Student: The target is cyclic pyranopterin monophosphate synthase.

Its sequence is: MVDVSGKPSTAREAVARGHIAFTPDALRQVRGGGLKKGDPFETARLAGIMAVKHTAALIPLCHPLPISHADVRITPASDGYDIEARVRTTASTGVEMEALTAVSVAALTVYDMVKAIDKGMVIGEIRLIEKTGGKSGPWKRSR

The starting minibinder is: GLSFMAKNKHIFSKDNSFDKTRKAIKKYIKKFEKYEKEHPEKVDKDDTRFYLKLQEWLKEFENF

Modelled complex:
């Protein structure tokens, strides 16, 4: 019987990225500031940060982790918005899934708040960009 | 006019620590409860839904 409970707690970080594409008309309306509920981006950032905390409840094989920092950034792109999450912990497992979940939930929150004017938005390109720490060491997406 | 959410989302516009996120949630909840008590007719259903979600999230912070 294998017991892995003795793995050391070390500093671990992960960065994930994703994208949400808009129709040109919806992008114009969002950037023009005309939404009755205001910009979706602060709400999406908050939702992504909180999703980090909920990852173990959503992903069956993930363990709850003591997350110390989570940052979600949403920045303009030519056809929509890029979303990036950076997550840190001191733990015996990495935070790749937490970063990916944060990006995913932030994107869904933007979709939900804009869907009245654009149901054709496309969420995509959700991927790990880099991670540090743990037995496997650092990893970084080459492109 | 702008909804309570639209006027107050800036409370969440900074800071990536869970401690500071918890404090921001508490600040928003306190402002909303005062506003609802003073102006119940101006609160829309989405304001209430977001408030209830924040209360749920705050309980999650306090249980850890």
């Amino acid at each position: 019987m294998v017991d892995v409970s003795g793995k050391p707690s070390t500093a671990r970080e992960a960065v994930a990225r994703g994208h949400i594409a808009f129709t040109p008309d919806a992008l114009r309306q969002v950037r023009g500031g005309g939404l009755k509920k205001g910009d979706p981006f602060e709400t999406a950032r908050l939702a992504g940060i909180m999703a980090v905390k909920h990852t173990a409840a959503l992903i069956p094989l993930c363990h709850p982790l003591p997350i110390s920092h989570a940052d979600v950034r949403i920045t303009p792109a030519s056809d929509g918005y890029d979303i990036e999450a950076r997550v840190r912990t001191t733990a015996s497992t990495g935070v790749e899934m937490e970063a990916l979940t944060a990006v995913s939930v932030a994107a869904l929150t933007v979709y939900d708040m804009v869907k009245a004017i654009d149901k054709g938005m496309v969420i995509g390109e959700i991927r790990l960009i880099e991670k540090t720490g743990g037995k496997s060491g650092p990893w970084k997406r080459s492109r | 006019g702008l909804s309570f959410m639209a006027k107050n989302k800036h409370i969440f516009s900074k800071d990536n620590s869970f401690d500071k996120t918890r404090k921001a949630i508490k600040k928003y909840i306190k402002k909303f409860e005062k506003y609802e008590k003073e102006h119940p007719e101006k609160v829309d259903k989405d304001d209430t839904r977001f408030y209830l979600k924040l209360q749920e999230w705050l309980k999650e912070f306090e249980n850890f």

Tutor: Every structure and binding outcome here is a computer prediction, not a measurement.

Student: The first variant is A6Y+K14A+S17E+E60Y. In the starting binder, A6 rests against the target's K37, K14 and S17 graze its R45 and S68, and E60 hydrogen-bonds to its H54. What happens?

Tutor: Predicted affinity decreases sharply, so the start remains the reference. The model cannot place this variant reliably, leaving no contacts to show which substitution is responsible.

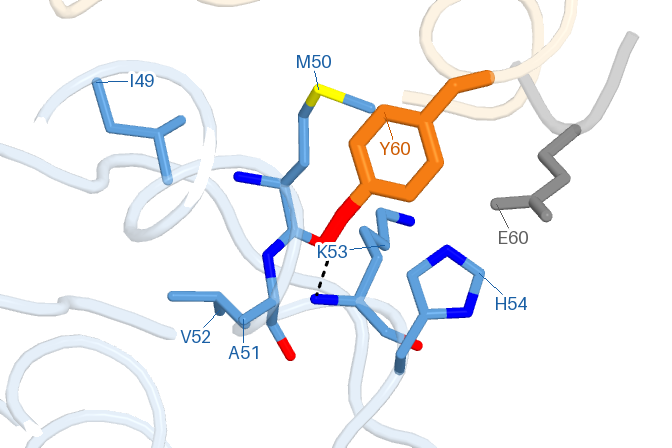
E60Y near target M50, K53 and H54, with the old side chain gray, the new one orange and target residues blue. Each close-up shows one of several predicted models, with close polar atoms joined by dashes; a bond that most other predictions lack is treated as absent in the text.

Student: What about F64D? The binder's terminal F64 lies against the target's K53.

Tutor: It ranks about the same, and the reference stays. D64 keeps that contact and adds a salt bridge to the lysine. Elsewhere, binder T21 and L54 gain hydrophobic contacts while W57 and F61 lose some, so the changes may cancel.

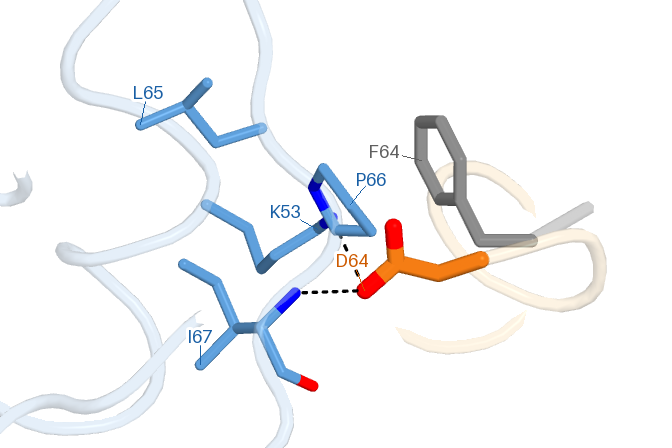
F64D near target K53 and I67, with the old binder laid onto the new pose.

Student: And D46W+W57Y+E60H? Binder D46 forms a salt bridge with target K37, W57 covers the target's L46, A47 and M50, and E60 bonds to its H54.

Tutor: This variant is predicted to bind more weakly and is set aside. No dependable pose emerges. Removing two carboxylates and shrinking an aromatic ring could each cost something, but their effects cannot be separated.

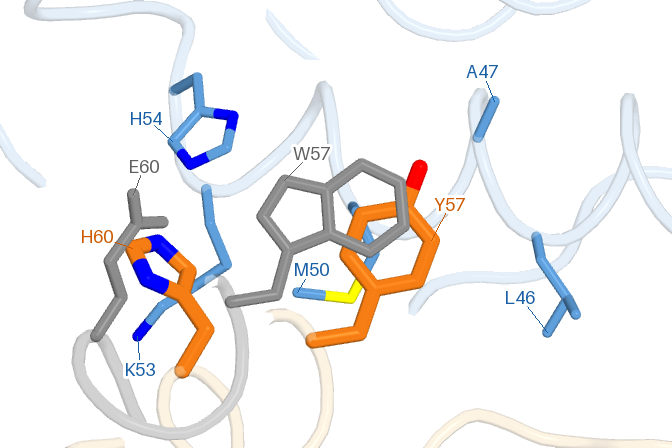
W57Y+E60H beside target L46, A47, M50 and H54.

Student: Next is L2K+K9T+N16S+F18L. Binder L2 has no steady contact, and K9 hydrogen-bonds to the target backbone at K37 and D39. N16 brushes the target's H69 and A70, while F18 sits against its I49, V52, I67 and A70.

Tutor: Predicted affinity increases, and this becomes the reference. K2 stays free, and T9 only skims target D39, E42 and T43. S16 hydrogen-bonds to target R45 and D71, while L18 keeps only the contact with target I67. With four substitutions together, none can take the credit, and a helpful one could mask a harmful one.

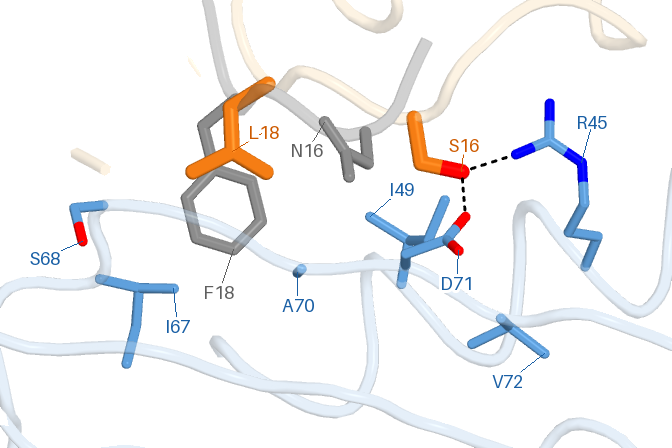
F18L+N16S with target R45, I49, I67 and D71.

Student: How does K2L+S16N+L18F+F64D compare? Binder K2 is free, S16 bonds to target R45 and D71, L18 touches target I67, and F64 now meets target K53 and I67.

Tutor: Predicted affinity is essentially unchanged, so the reference holds. F18 spreads over target I49, V52, K53, I67 and A70, L2 reaches target G34, and D64 pairs with target K53. However, N16 makes only faint contacts, and binder I25 leaves target L46. Broader packing may be offset by lost hydrogen bonds.

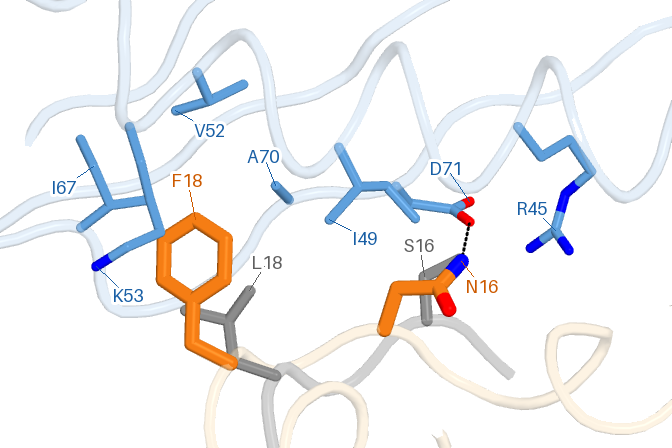
L18F+S16N with target R45, I49, V52, I67 and D71.

Student: Consider F12Y+L18M+F61W+F64R. The binder's F12 leans on target L46 and bonds through its backbone to target R45. L18 meets the target's I67, F61 its M50, and F64 its K53 and I67.

Tutor: By the model, this one is far less likely to bind, and it is dropped. Its placement is too uncertain to read contacts. Larger rings might crowd the interface, or arginine might repel target K53, but both ideas are conjecture.

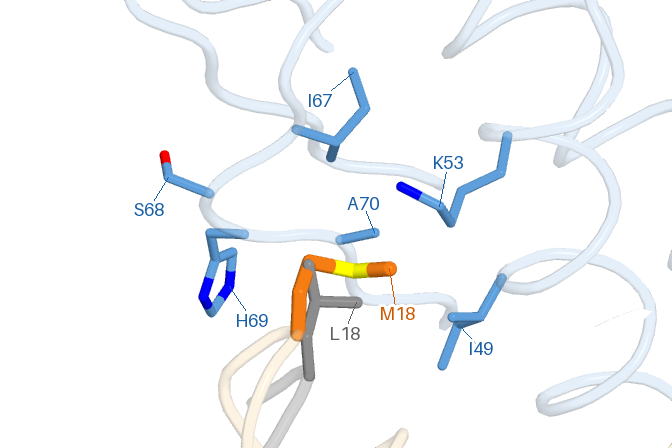
L18M near target I49, K53, I67 and A70.

Student: What does S16N do alone, given the serine's hydrogen bonds to target R45 and D71?

Tutor: The variant ranks level with the reference, which keeps S16. Asparagine preserves both bonds and adds one to the backbone of target V72. Either small polar side chain seems to serve in this setting, and an extra hydrogen bond need not raise predicted affinity.

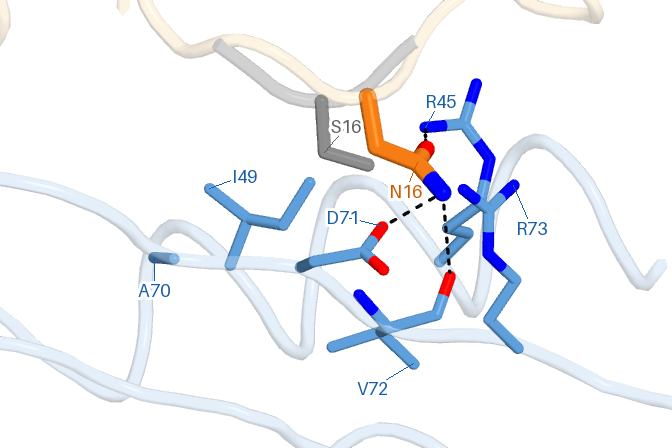
S16N beside target R45, D71 and V72.

Student: Then K2L+D15I+L18F? Neither K2 nor D15 of the binder has a steady partner, and L18 touches target I67.

Tutor: It is predicted to bind much more tightly and becomes the reference. I15 lies on target L46 and I49, with its backbone bonded to target R45. F18 covers target I49, V52, K53 and I67, while L2 stays free. Binder F50 also gains target L46, and W57 gains target H54.

Replacing a carboxylate with a branched hydrocarbon probably suits this hydrophobic patch. K2L and L18F appeared earlier in a variant with no net gain, which points toward D15I, though nothing isolates it.

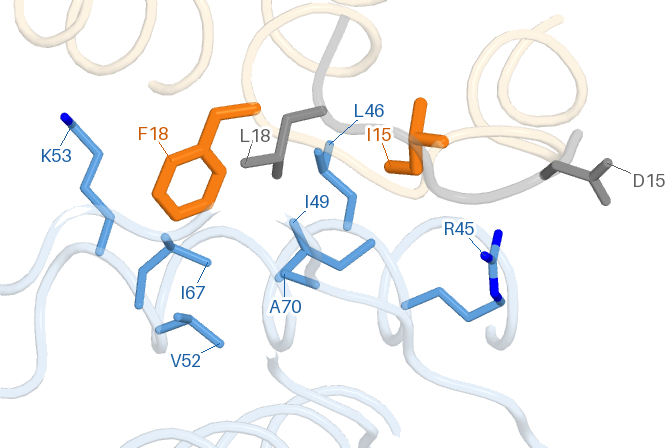
L18F+D15I against target R45, L46, I49, V52 and I67.

Student: What about S13V? The binder's S13 hydrogen-bonds to target R45 through its backbone.

Tutor: Predicted affinity decreases, so serine stays. V13 keeps the bond and touches target E42, but binder I15 loses its own backbone bond to target R45. A beta-branched residue may distort the loop that presents these backbone groups.

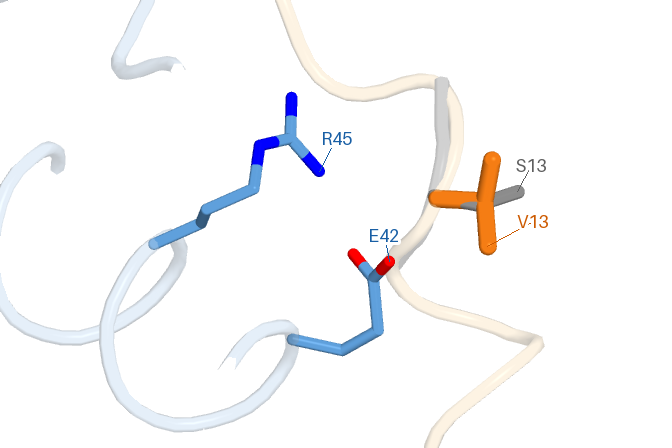
S13V next to target E42 and R45.

Student: Next comes T9V+S16V+I25W. Binder T9 skims target D39, E42 and T43, S16 now makes backbone bonds with target H69 and A70, and I25 grazes target L46.

Tutor: That ranks far lower and is not kept. V9 contacts target E42 and W25 reaches target L46 and M50, but V16 loses the bond to target A70. Binder I15, F50 and W57 also lose target L46, T43 and H54, respectively. The bulky tryptophan may displace established packing, although either valine could contribute.

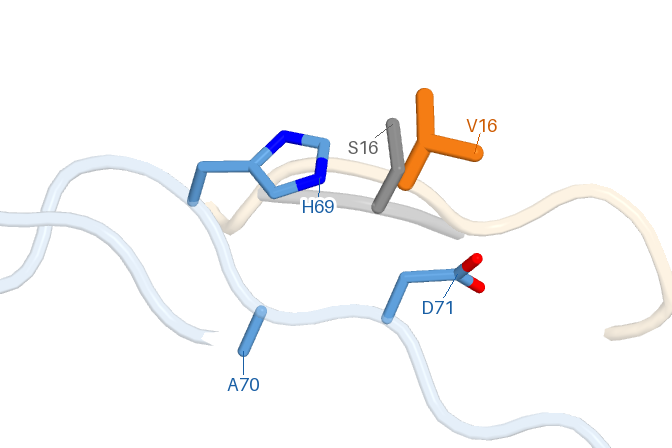
S16V alongside target H69, A70 and D71.

Student: And F61L? In the reference, F61 on the binder's third helix rests on target M50 and K53.

Tutor: This variant is predicted to bind more tightly, making it the reference. L61 touches the same residues, and binder S16 regains contact with target D71. Leucine may fit more easily than the larger, rigid ring, though its unchanged partners do not explain the gain.

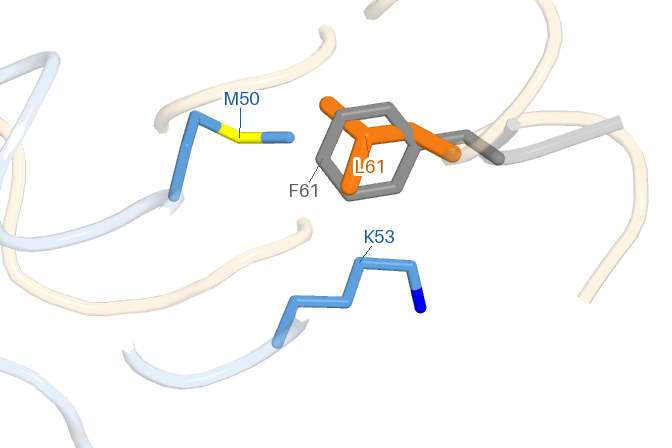
F61L against target M50 and K53.

Student: What happens next door with E60V? The binder's E60 lies against target H54 and hydrogen-bonds to it.

Tutor: The model finds it less likely to bind, so E60 remains. Valine contacts target M50 and K53 instead, and binder W57 also loses target H54. Glutamate's reach and polar tip probably secure this edge of the interface in a way a short hydrocarbon cannot.

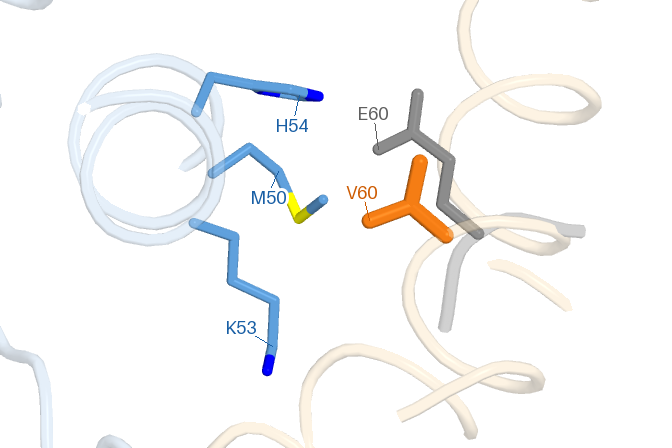
E60V with target M50, K53 and H54.

Student: How about T9K, where the threonine only lightly touches target D39, E42 and T43?

Tutor: It ranks lower, and T9 is retained. Lysine hydrogen-bonds to the target backbone at K37 and D39 and contacts its E42, yet binder F50 loses target T43. The long side chain may make its bonds at the expense of nearby packing. This also suggests that K9T helped in the earlier combination.

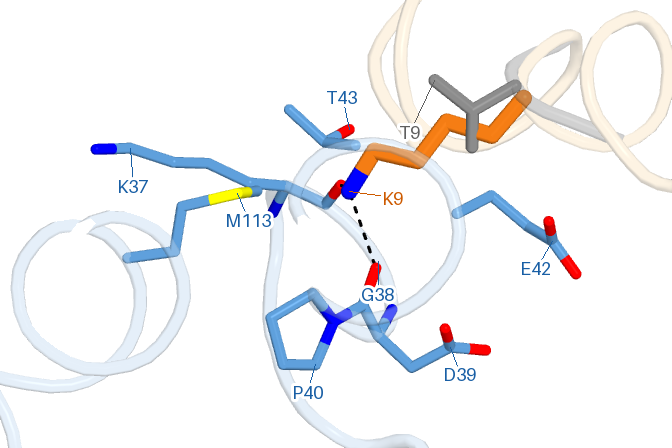
T9K near target K37, D39, E42 and T43.

Student: What of S13W, at the serine whose backbone bonds to target R45?

Tutor: Weaker binding is predicted, and the reference stands. Tryptophan keeps that bond and adds no steady contact, so the contacts give no clear cause. Since valine also ranks lower, this loop position seems to prefer a small polar residue.

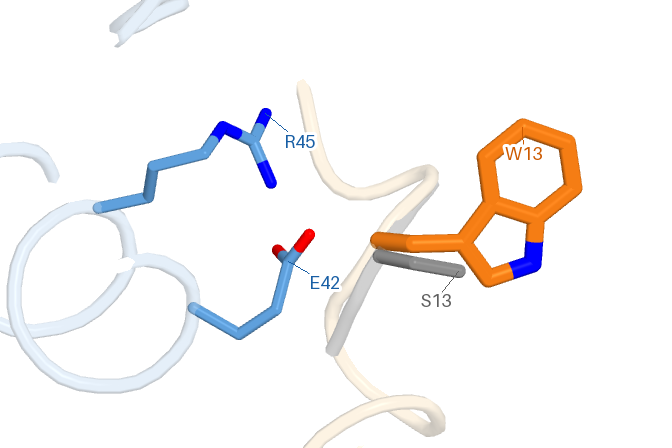
S13W beside target E42 and R45.

Student: And S16N on the present reference? Binder S16 has backbone bonds with target H69 and A70 and touches target D71.

Tutor: Here predicted affinity increases, and N16 is carried forward. It nestles against target H69 and D71 while keeping the backbone pairing with target A70. The same substitution was neutral before I15, F18 and L61 were in place, so the changed surroundings may position the loop to use the longer side chain.

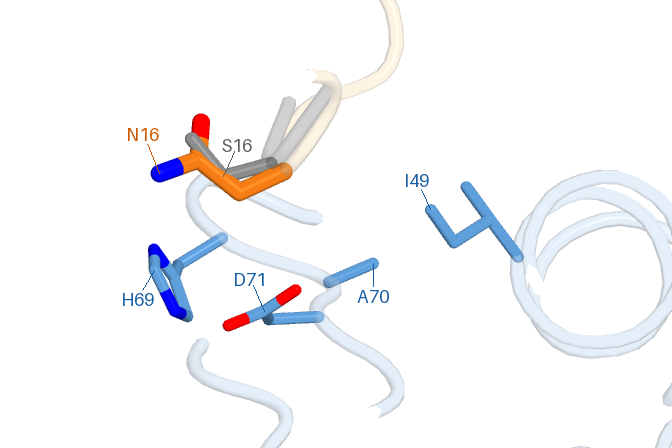
S16N against target H69, A70 and D71.

Student: What does S3T do? The binder's S3 just brushes target K36.

Tutor: There is no appreciable change in predicted affinity, and S3 stays. Threonine grazes target K36 and K37, probably too far out on the rim for an added methyl group to matter.

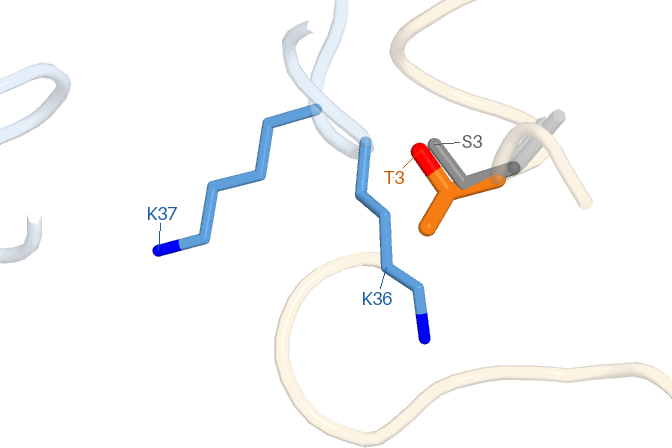
S3T near target K36 and K37.

Student: And S3T+I15M+E36K? Binder S3 brushes target K36, I15 lies on target L46 and I49 with a backbone bond to target R45, and binder E36 has no steady target contact.

Tutor: The combination is predicted to bind more weakly and is not adopted. M15 keeps isoleucine's partners, T3 remains peripheral, and the binder's new K36 stays off the target. As S3T alone is neutral, suspicion falls on methionine's flexibility or the charge reversal, but the contacts do not decide between them.

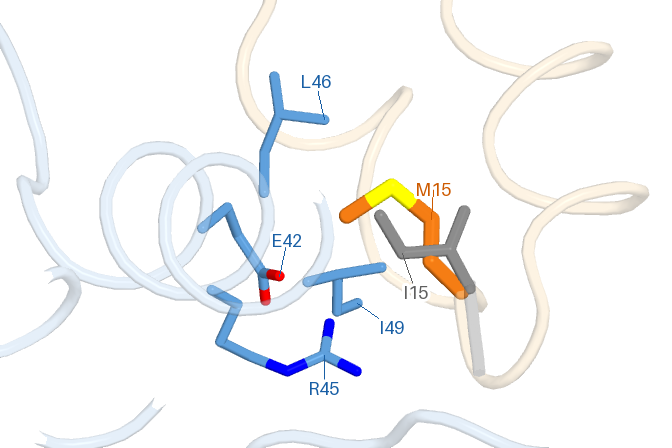
I15M with target R45, L46 and I49.

Student: Which design ranks highest overall?

Tutor: The current reference, which differs from the start by K9T+D15I+F61L. It is predicted to bind much more tightly than the start, with a confidently modelled interface.

Its sequence is: GLSFMAKNTHIFSKINSFDKTRKAIKKYIKKFEKYEKEHPEKVDKDDTRFYLKLQEWLKELENF

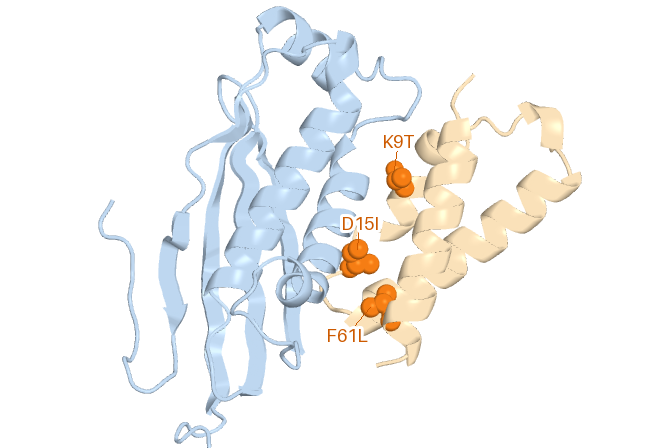
The whole final complex, with the target pale blue, the binder pale orange and the side chains of K9T+D15I+F61L as orange spheres.

Student: So what does this target want from a binder?

Tutor: The predictions favor hydrophobic cover for the target helix carrying L46, I49 and M50. The binder supplies it with aromatic F12, F18, F50 and W57 and aliphatic I15 and L61. Of these, only position 61 is compared in isolation, and there leucine ranks above phenylalanine.

Around that core they favor well-placed polar contacts. The backbones of binder F12, S13 and I15 engage target R45, N16 pairs with the target strand at A70, and E60 bonds to target H54. Small polar side chains appear to suit binder positions 9 and 13.

They disfavor lysine at binder position 9, valine or tryptophan at 13, and valine at 60. Tryptophan at 25 or 61 is suspect too, though only from combined substitutions. Several lower-ranked variants gain a contact while disturbing a neighbor's, so the predictions favor side chains that fit while leaving the existing packing and backbone bonds intact.